Designing a minibinder for a bacterial tRNA synthetase RNA-binding protein

The target is a bacterial tRNA synthetase RNA-binding protein, or possibly one domain of it. Its sequence is: MTVAPASVRVDAWLWAVRVFKTRSAATAACRAGHVKIDGTSVKAAQPVRPGQRVTVRRPGHEQVLEVVQLLTKRVGAPVAAAAYVDHSPPPPPALHAAVPRRDRGAGRPTKKDRREMDRLRGL

The starting binder is a helical protein of 89 residues: MRLYRRLLRRLRRASPRRAVRLATRFKRRYGREFPAFRTLYINALRALEREVAAYGPGSLLAAMRDFKRRIIAFLEETIELHDEHHHHQ

A model of the two together, with the target as the first chain:
Amino acid sequence: MTVAPASVRVDAWLWAVRVFKTRSAATAACRAGHVKIDGTSVKAAQPVRPGQRVTVRRPGHEQVLEVVQLLTKRVGAPVAAAAYVDHSPPPPPALHAAVPRRDRGAGRPTKKDRREMDRLRGL
Amino acid sequence: MRLYRRLLRRLRRASPRRAVRLATRFKRRYGREFPAFRTLYINALRALEREVAAYGPGSLLAAMRDFKRRIIAFLEETIELHDEHHHHQ
């Protein structure tokens, strides 16, 4: 097992976990005041640590990410999703029906579906 | 990496419901040794819970299918990255 890096800049971490497509976009977001650590706006060079909450303000919503793993290199989306716990609120529902809404899932729940839901809750 | 390959083989053959059970058992048994897996499991389970809350219990099977996909994709990429590092694994 290798030792995790001691620190990573918040802009590099946000890029590494694919919150921003480019390093420069992550840096720009920090400079624009859209990135907070534990509720405080931060400079792009501010290091992050496991357990901190990184908030990224987006048009119409926020991402709230609890840091779990420090990464120095950009990874694929499945591995990136393992580097933080996602506390982001759900995006607001579409207020204008310009795009058809998806149909709900299958019809009425079966007895089997309810039983499985109860088992998951017991986890 | 042996444990991940074994889990991946089992998940590929598993129904969505069994995949949730397999991943849950792995998280309970090995989650401390595999914190990245534990974190991915938490996020995938939250996504499952949100889907069912939004669309009702009738969406449970589809949500479990998505959960299985997330776990498999994580394992495949993690193994691929490990093999890339060693070249001869």
């Amino acid at each position: 097992m290798t030792v995790a890096p001691a620190s990573v800049r918040v802009d590099a971490w946000l890029w590494a976990v694919r919150v921003f497509k480019t390093r420069s976009a992550a840096t720009a977001a920090c400079r624009a005041g859209h990135v907070k650590i534990d509720g405080t706006s931060v400079k792009a060079a501010q290091p992050v640590r496991p357990g901190q909450r990184v908030t990224v303000r987006r048009p119409g919503h926020e991402q709230v990410l609890e840091v779990v793993q420090l990464l120095t290199k950009r990874v694929g989306a499945p591995v990136a999703a393992a580097a933080y716990v996602d506390h982001s609120p759900p995006p607001p529902p579409a207020l204008h029906a310009a795009v058809p809404r998806r149909d709900r899932g299958a019809g009425r729940p079966t007895k089997k579906d309810r039983r499985e839901m109860d088992r998951l809750r017991g986890l | 990496m042996r444990l991940y390959r074994r889990l991946l083989r089992r998940l590929r053959r598993a129904s969505p419901r069994r995949a949730v059970r397999l991943a849950t058992r792995f998280k309970r048994r090995y989650g401390r040794e595999f914190p990245a897996f534990r974190t991915l499991y938490i996020n995938a389970l939250r996504a499952l819970e949100r889907e069912v809350a939004a669309y009702g219990p009738g969406s449970l099977l589809a949500a479990m299918r998505d959960f299985k996909r997330r776990i498999i994709a994580f394992l495949e990429e993690t193994i691929e990255l490990h093999d890339e590092h060693h070249h001869h694994q």

The starting site is a nonpolar helical patch, formed by target P78, V79, A81 and A82, together with the neighbouring stretch from Y84 to H87. From the binder's third helix, T39 and L40 rest on the alanines, while N43 and R46 hydrogen-bond to the target backbone. From its fourth helix, A73, F74 and E77 cover target P78 and V79.

All structures and outcomes here come from computational prediction of the interface, not from measurement. Each step mutates the best design so far, called the reference.

We begin with K27R, in the binder's second helix, and predicted affinity is essentially unchanged. Both side chains are positive and neither holds a lasting contact with the target. The starting design remains the reference.

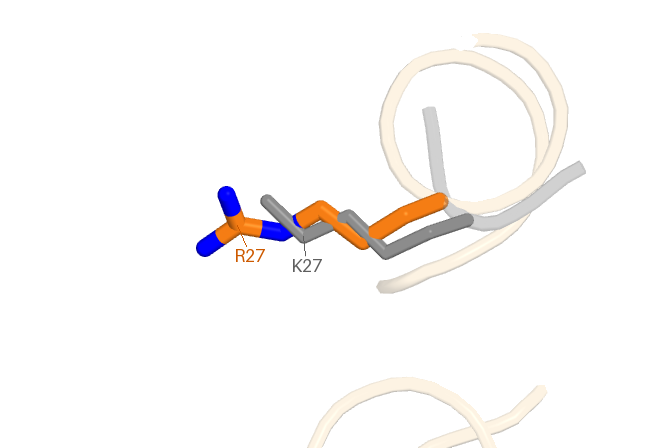
K27R, with the old side chain in gray and the new in orange; target residues, blue in close-ups, are too distant to appear. Throughout, dashed lines are the polar contacts of just the one model drawn; the text goes by what most predictions agree on, which may be fewer bonds.

With L40I, predicted affinity rises. Leucine lies against target A81 and A82, whereas isoleucine, which branches nearer the backbone, touches only A81. The binder also shifts, bringing its V20 and L45 against target L120, so the gain may come from the new seating. This variant becomes the reference.

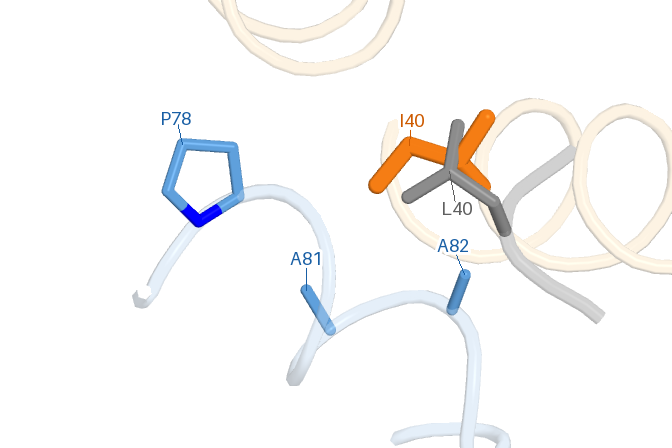
L40I beside target P78, A81 and A82.

Y41N and G58D together bring a large predicted loss. In the reference, binder Y41 grazes target L120 and L123, and G58, in the fourth helix, grazes target G105 and P109. The variant cannot be placed reliably, so its contacts are unknown. Losing an aromatic ring or putting a charge where glycine sat might disturb the binder's fold, but the two effects cannot be separated. Both mutations are dropped.

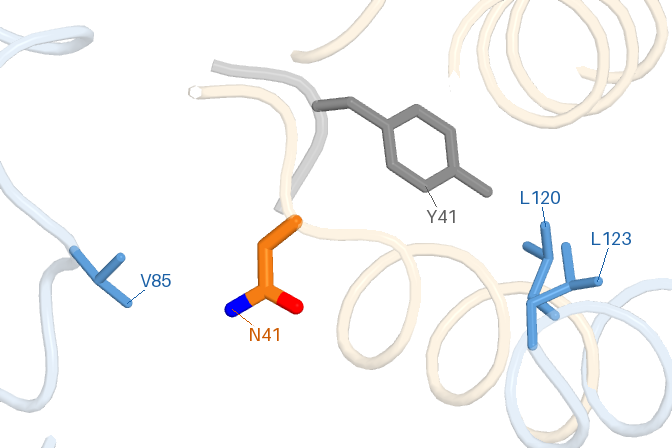
Y41N overlaid on the reference pose, with target V85, L120 and L123.

The next step pairs R46H with E77V, and the design is predicted to bind worse. Binder R46 touches target V85 and hydrogen-bonds to H87; histidine bonds to the D86 backbone instead. Binder E77 bonds to the backbone of target G76 and V79, which a valine side chain cannot do, and V77 retains only a contact with P78. The pose moves, and binder R21 loses its salt bridge to target E116. Either mutation could be responsible, and neither is kept.

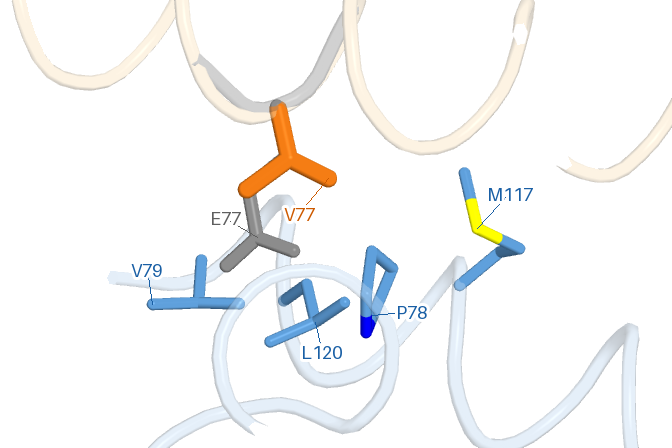
E77V with target P78, V79, M117 and L120, the old binder overlaid on the new pose.

Combining L45F with E80R gives a predicted gain. Phenylalanine sits on target L120 as leucine does, while position 80, in the fourth helix, has no stable target contact with either charge. Elsewhere, binder Y55 and L60 meet target R104 and E116, although salt bridges to target D113 and E116 and a hydrogen bond to G76 disappear. The contacts do not show which mutation helps. Both enter the reference.

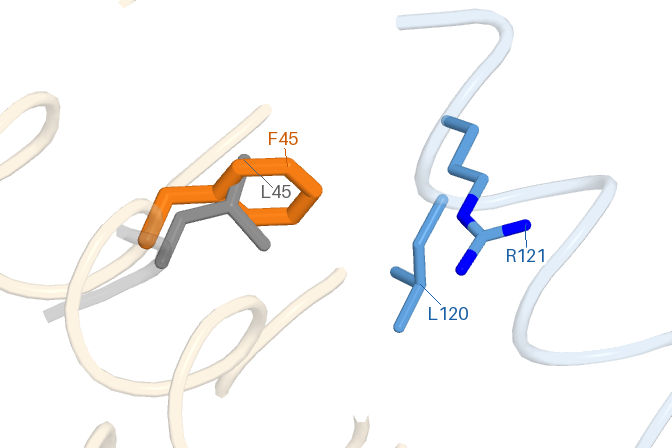
L45F beside target L120 and R121.

F45K leaves predicted affinity about level. Lysine still lies along target L120, presumably using its hydrocarbon stem, and adds a hydrogen bond to that residue's backbone. An aromatic ring therefore seems unnecessary here, though the reference keeps F45.

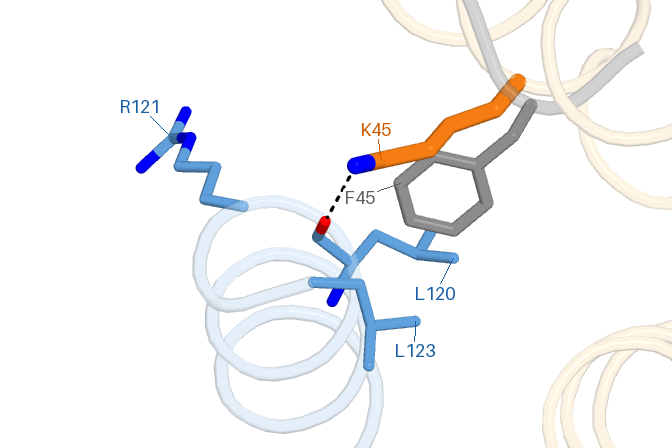
F45K with target L120, R121 and L123.

R17D with Y55D makes little difference to predicted binding. In the second helix, binder R17 forms a salt bridge with target E116 but lies near the positive R119; aspartate instead faces a like charge in E116. In the third helix, Y55 leans on target R104, whereas D55 only brushes G107 and P109. These changes look unfavorable, so the contacts do not explain the tie. Neither mutation is retained.

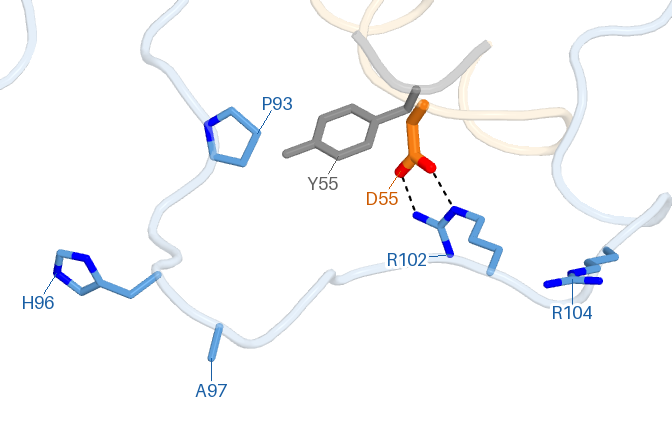
Y55D with target P93, H96, A97, R102 and R104.

Y41Q is predicted to bind about as well as the reference, which stays as it is. Neither residue engages the target consistently. Tyrosine thus appears dispensable, which suggests that the earlier loss with Y41N and G58D involves asparagine in particular, G58D, or their combination.

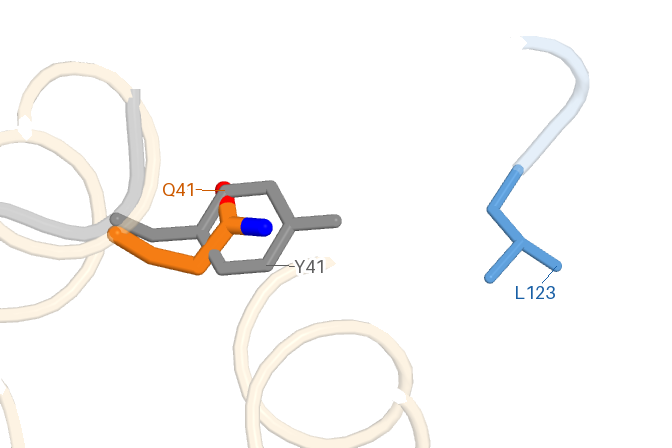
Y41Q near target L123.

Under V52S and E77I, predicted affinity falls sharply. In the reference, third-helix V52 touches target M117, and binder E77 lies over target P78 and V79. No dependable pose emerges for the variant. Serine may remove useful nonpolar packing, or isoleucine may fit poorly, but this step cannot distinguish the two. The pair is discarded.

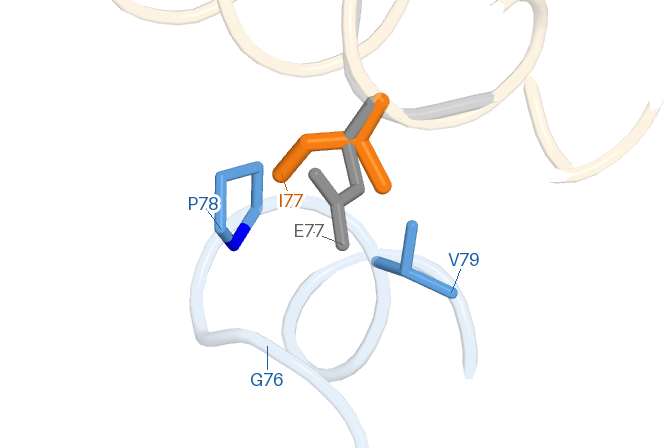
E77I overlaid on the reference pose, with target G76, P78 and V79.

F74W produces a predicted loss. Phenylalanine rests on target A82, whereas tryptophan lies against P78 and hydrogen-bonds to its backbone. Meanwhile binder A73 loses its contact with P78, and binder R46 its bond to the target D86 backbone. Although other contacts form, the larger ring probably unsettles the fit around this patch. F74 stays.

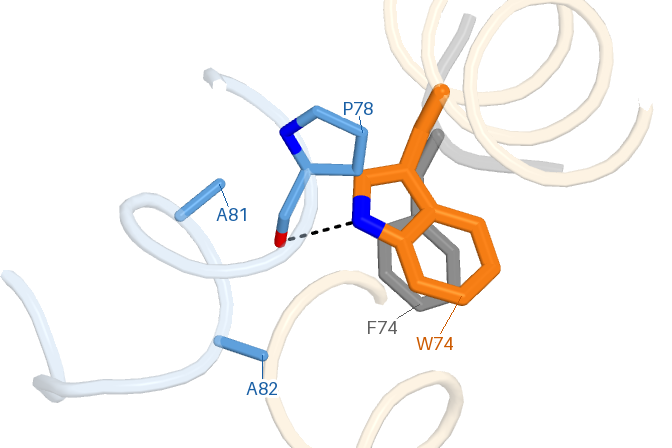
F74W beside target P78, A81 and A82.

After R17H, predicted affinity holds steady. Histidine still touches target E116, but both the salt bridge and the close approach to the positive R119 are gone. Attraction and repulsion may roughly cancel, or, given the tie with aspartate, this position may matter little. The reference is unchanged.

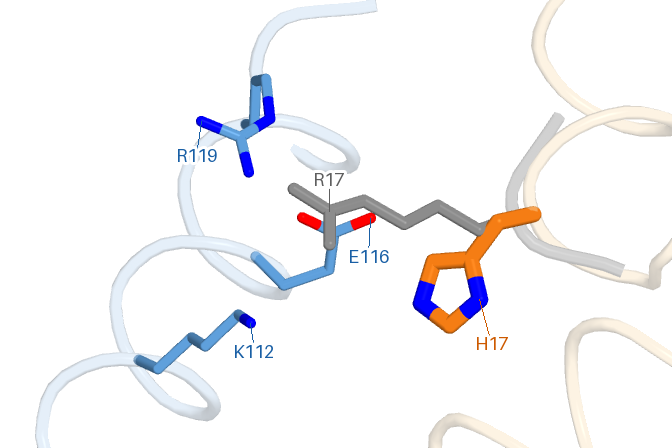
R17H with target K112, E116 and R119.

The T39A variant is predicted to bind far better. Threonine touches target A82, while alanine reaches both A82 and V68. Binder A36 now meets target Q69, and binder T24 and R28 hydrogen-bond to the backbone of target L120 and R121. A smaller, helix-favoring residue plausibly lets the surfaces settle closer, outweighing a lost salt bridge to target D86 and a lost contact with R104. T39A joins the reference.

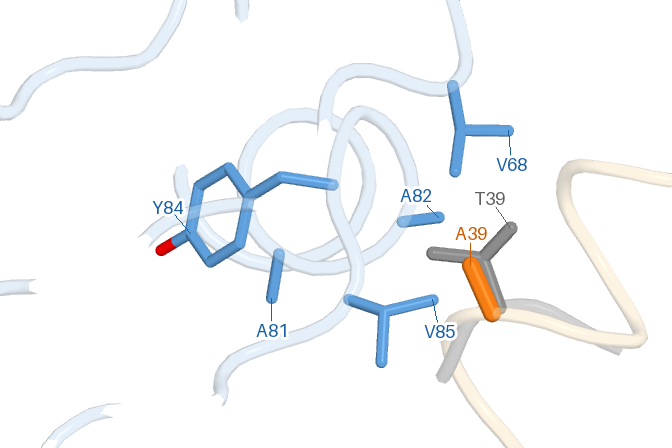
T39A among target V68, A81, A82, Y84 and V85.

P57A and E77S, both in the fourth helix, yield no clear predicted change and are not adopted. Binder position 57 trades target D113 for P109, and serine at 77 keeps target P78 but lets go of V79. Glutamate is apparently not essential. The earlier losses involving position 77 may reflect the accompanying mutations or a poor fit of branched valine and isoleucine.

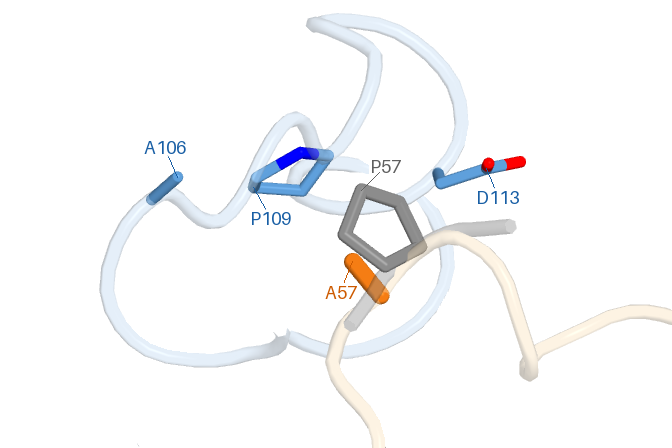
P57A with target A106, P109 and D113.

For V20E, in the second helix, predicted binding is much the same. Glutamate preserves valine's contact with target L120 and forms a salt bridge to R119, but it also approaches the negative E116. The pose shifts, and binder T24 and R28 lose their bonds to the target backbone. These effects may offset one another, and V20 remains.

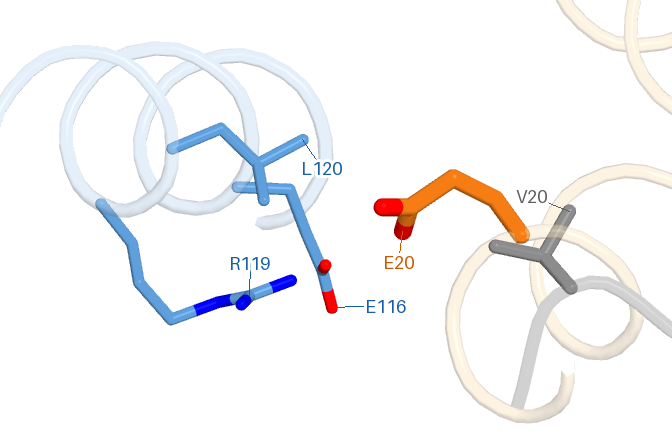
V20E beside target E116, R119 and L120.

F45M brings neither a predicted gain nor a loss, and is set aside. Phenylalanine touches target L120 and R121, whereas methionine makes no persistent contact, and binder T24 loses its bond to L120. These contacts appear to contribute little.

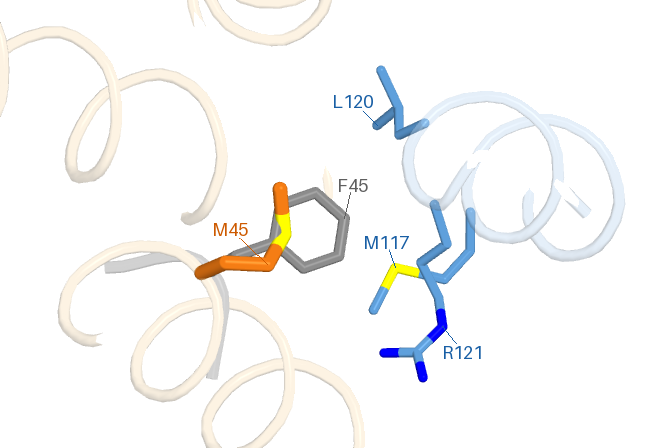
F45M with target M117, L120 and R121.

With F45Q, predicted affinity stays about where it is, and F45 is retained. Glutamine gives up the contacts with target L120 and R121, and binder T24 and R17 lose their hydrogen bond and salt bridge, respectively. Since lysine, methionine and glutamine all match phenylalanine, the earlier gain from L45F with E80R is hard to attribute to aromatic packing.

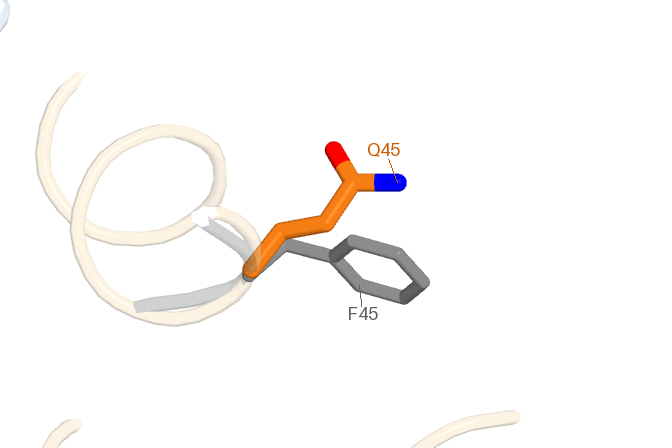
F45Q, with the old binder overlaid on the new pose and no target residue near enough to draw.

The best design carries T39A, L40I, L45F and E80R, and is predicted to bind far better than the start: MRLYRRLLRRLRRASPRRAVRLATRFKRRYGREFPAFRAIYINAFRALEREVAAYGPGSLLAAMRDFKRRIIAFLEETIRLHDEHHHHQ

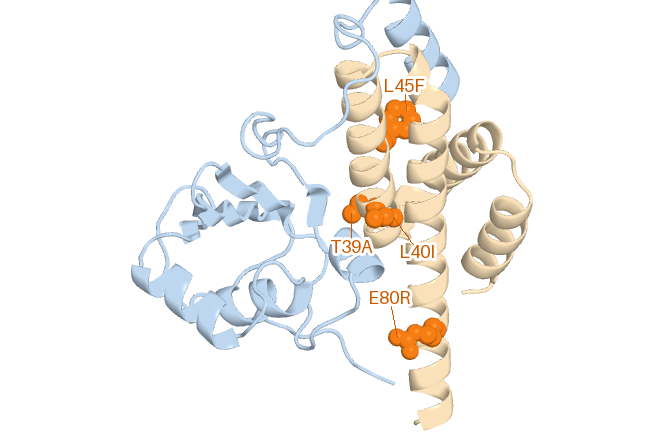
The final complex, with the target in pale blue, the binder in pale orange and the side chains that differ from the start as orange spheres.

For this target, the predictions favor close nonpolar packing over A81 and A82: a small alanine at binder position 39, isoleucine at 40, and phenylalanine in preference to tryptophan at 74. Single mutations support each of these choices. Alongside them, the polar binder residues N43 and R46 hydrogen-bond to the target backbone, at A81, Y84 and D86 between them, though neither is tested alone. A second contact area places nonpolar binder V20, L48 and M64 against target M117 and L120, with binder E49 pairing with target R121.

Binder positions 17, 20, 27, 41 and 45 accept at least some substitutions, and adding a salt bridge or hydrogen bond does not by itself ensure a predicted gain. The predictions argue against extra bulk at 39 and 74, and against the pairs Y41N with G58D, R46H with E77V, and V52S with E77I, within which the individual costs remain unresolved.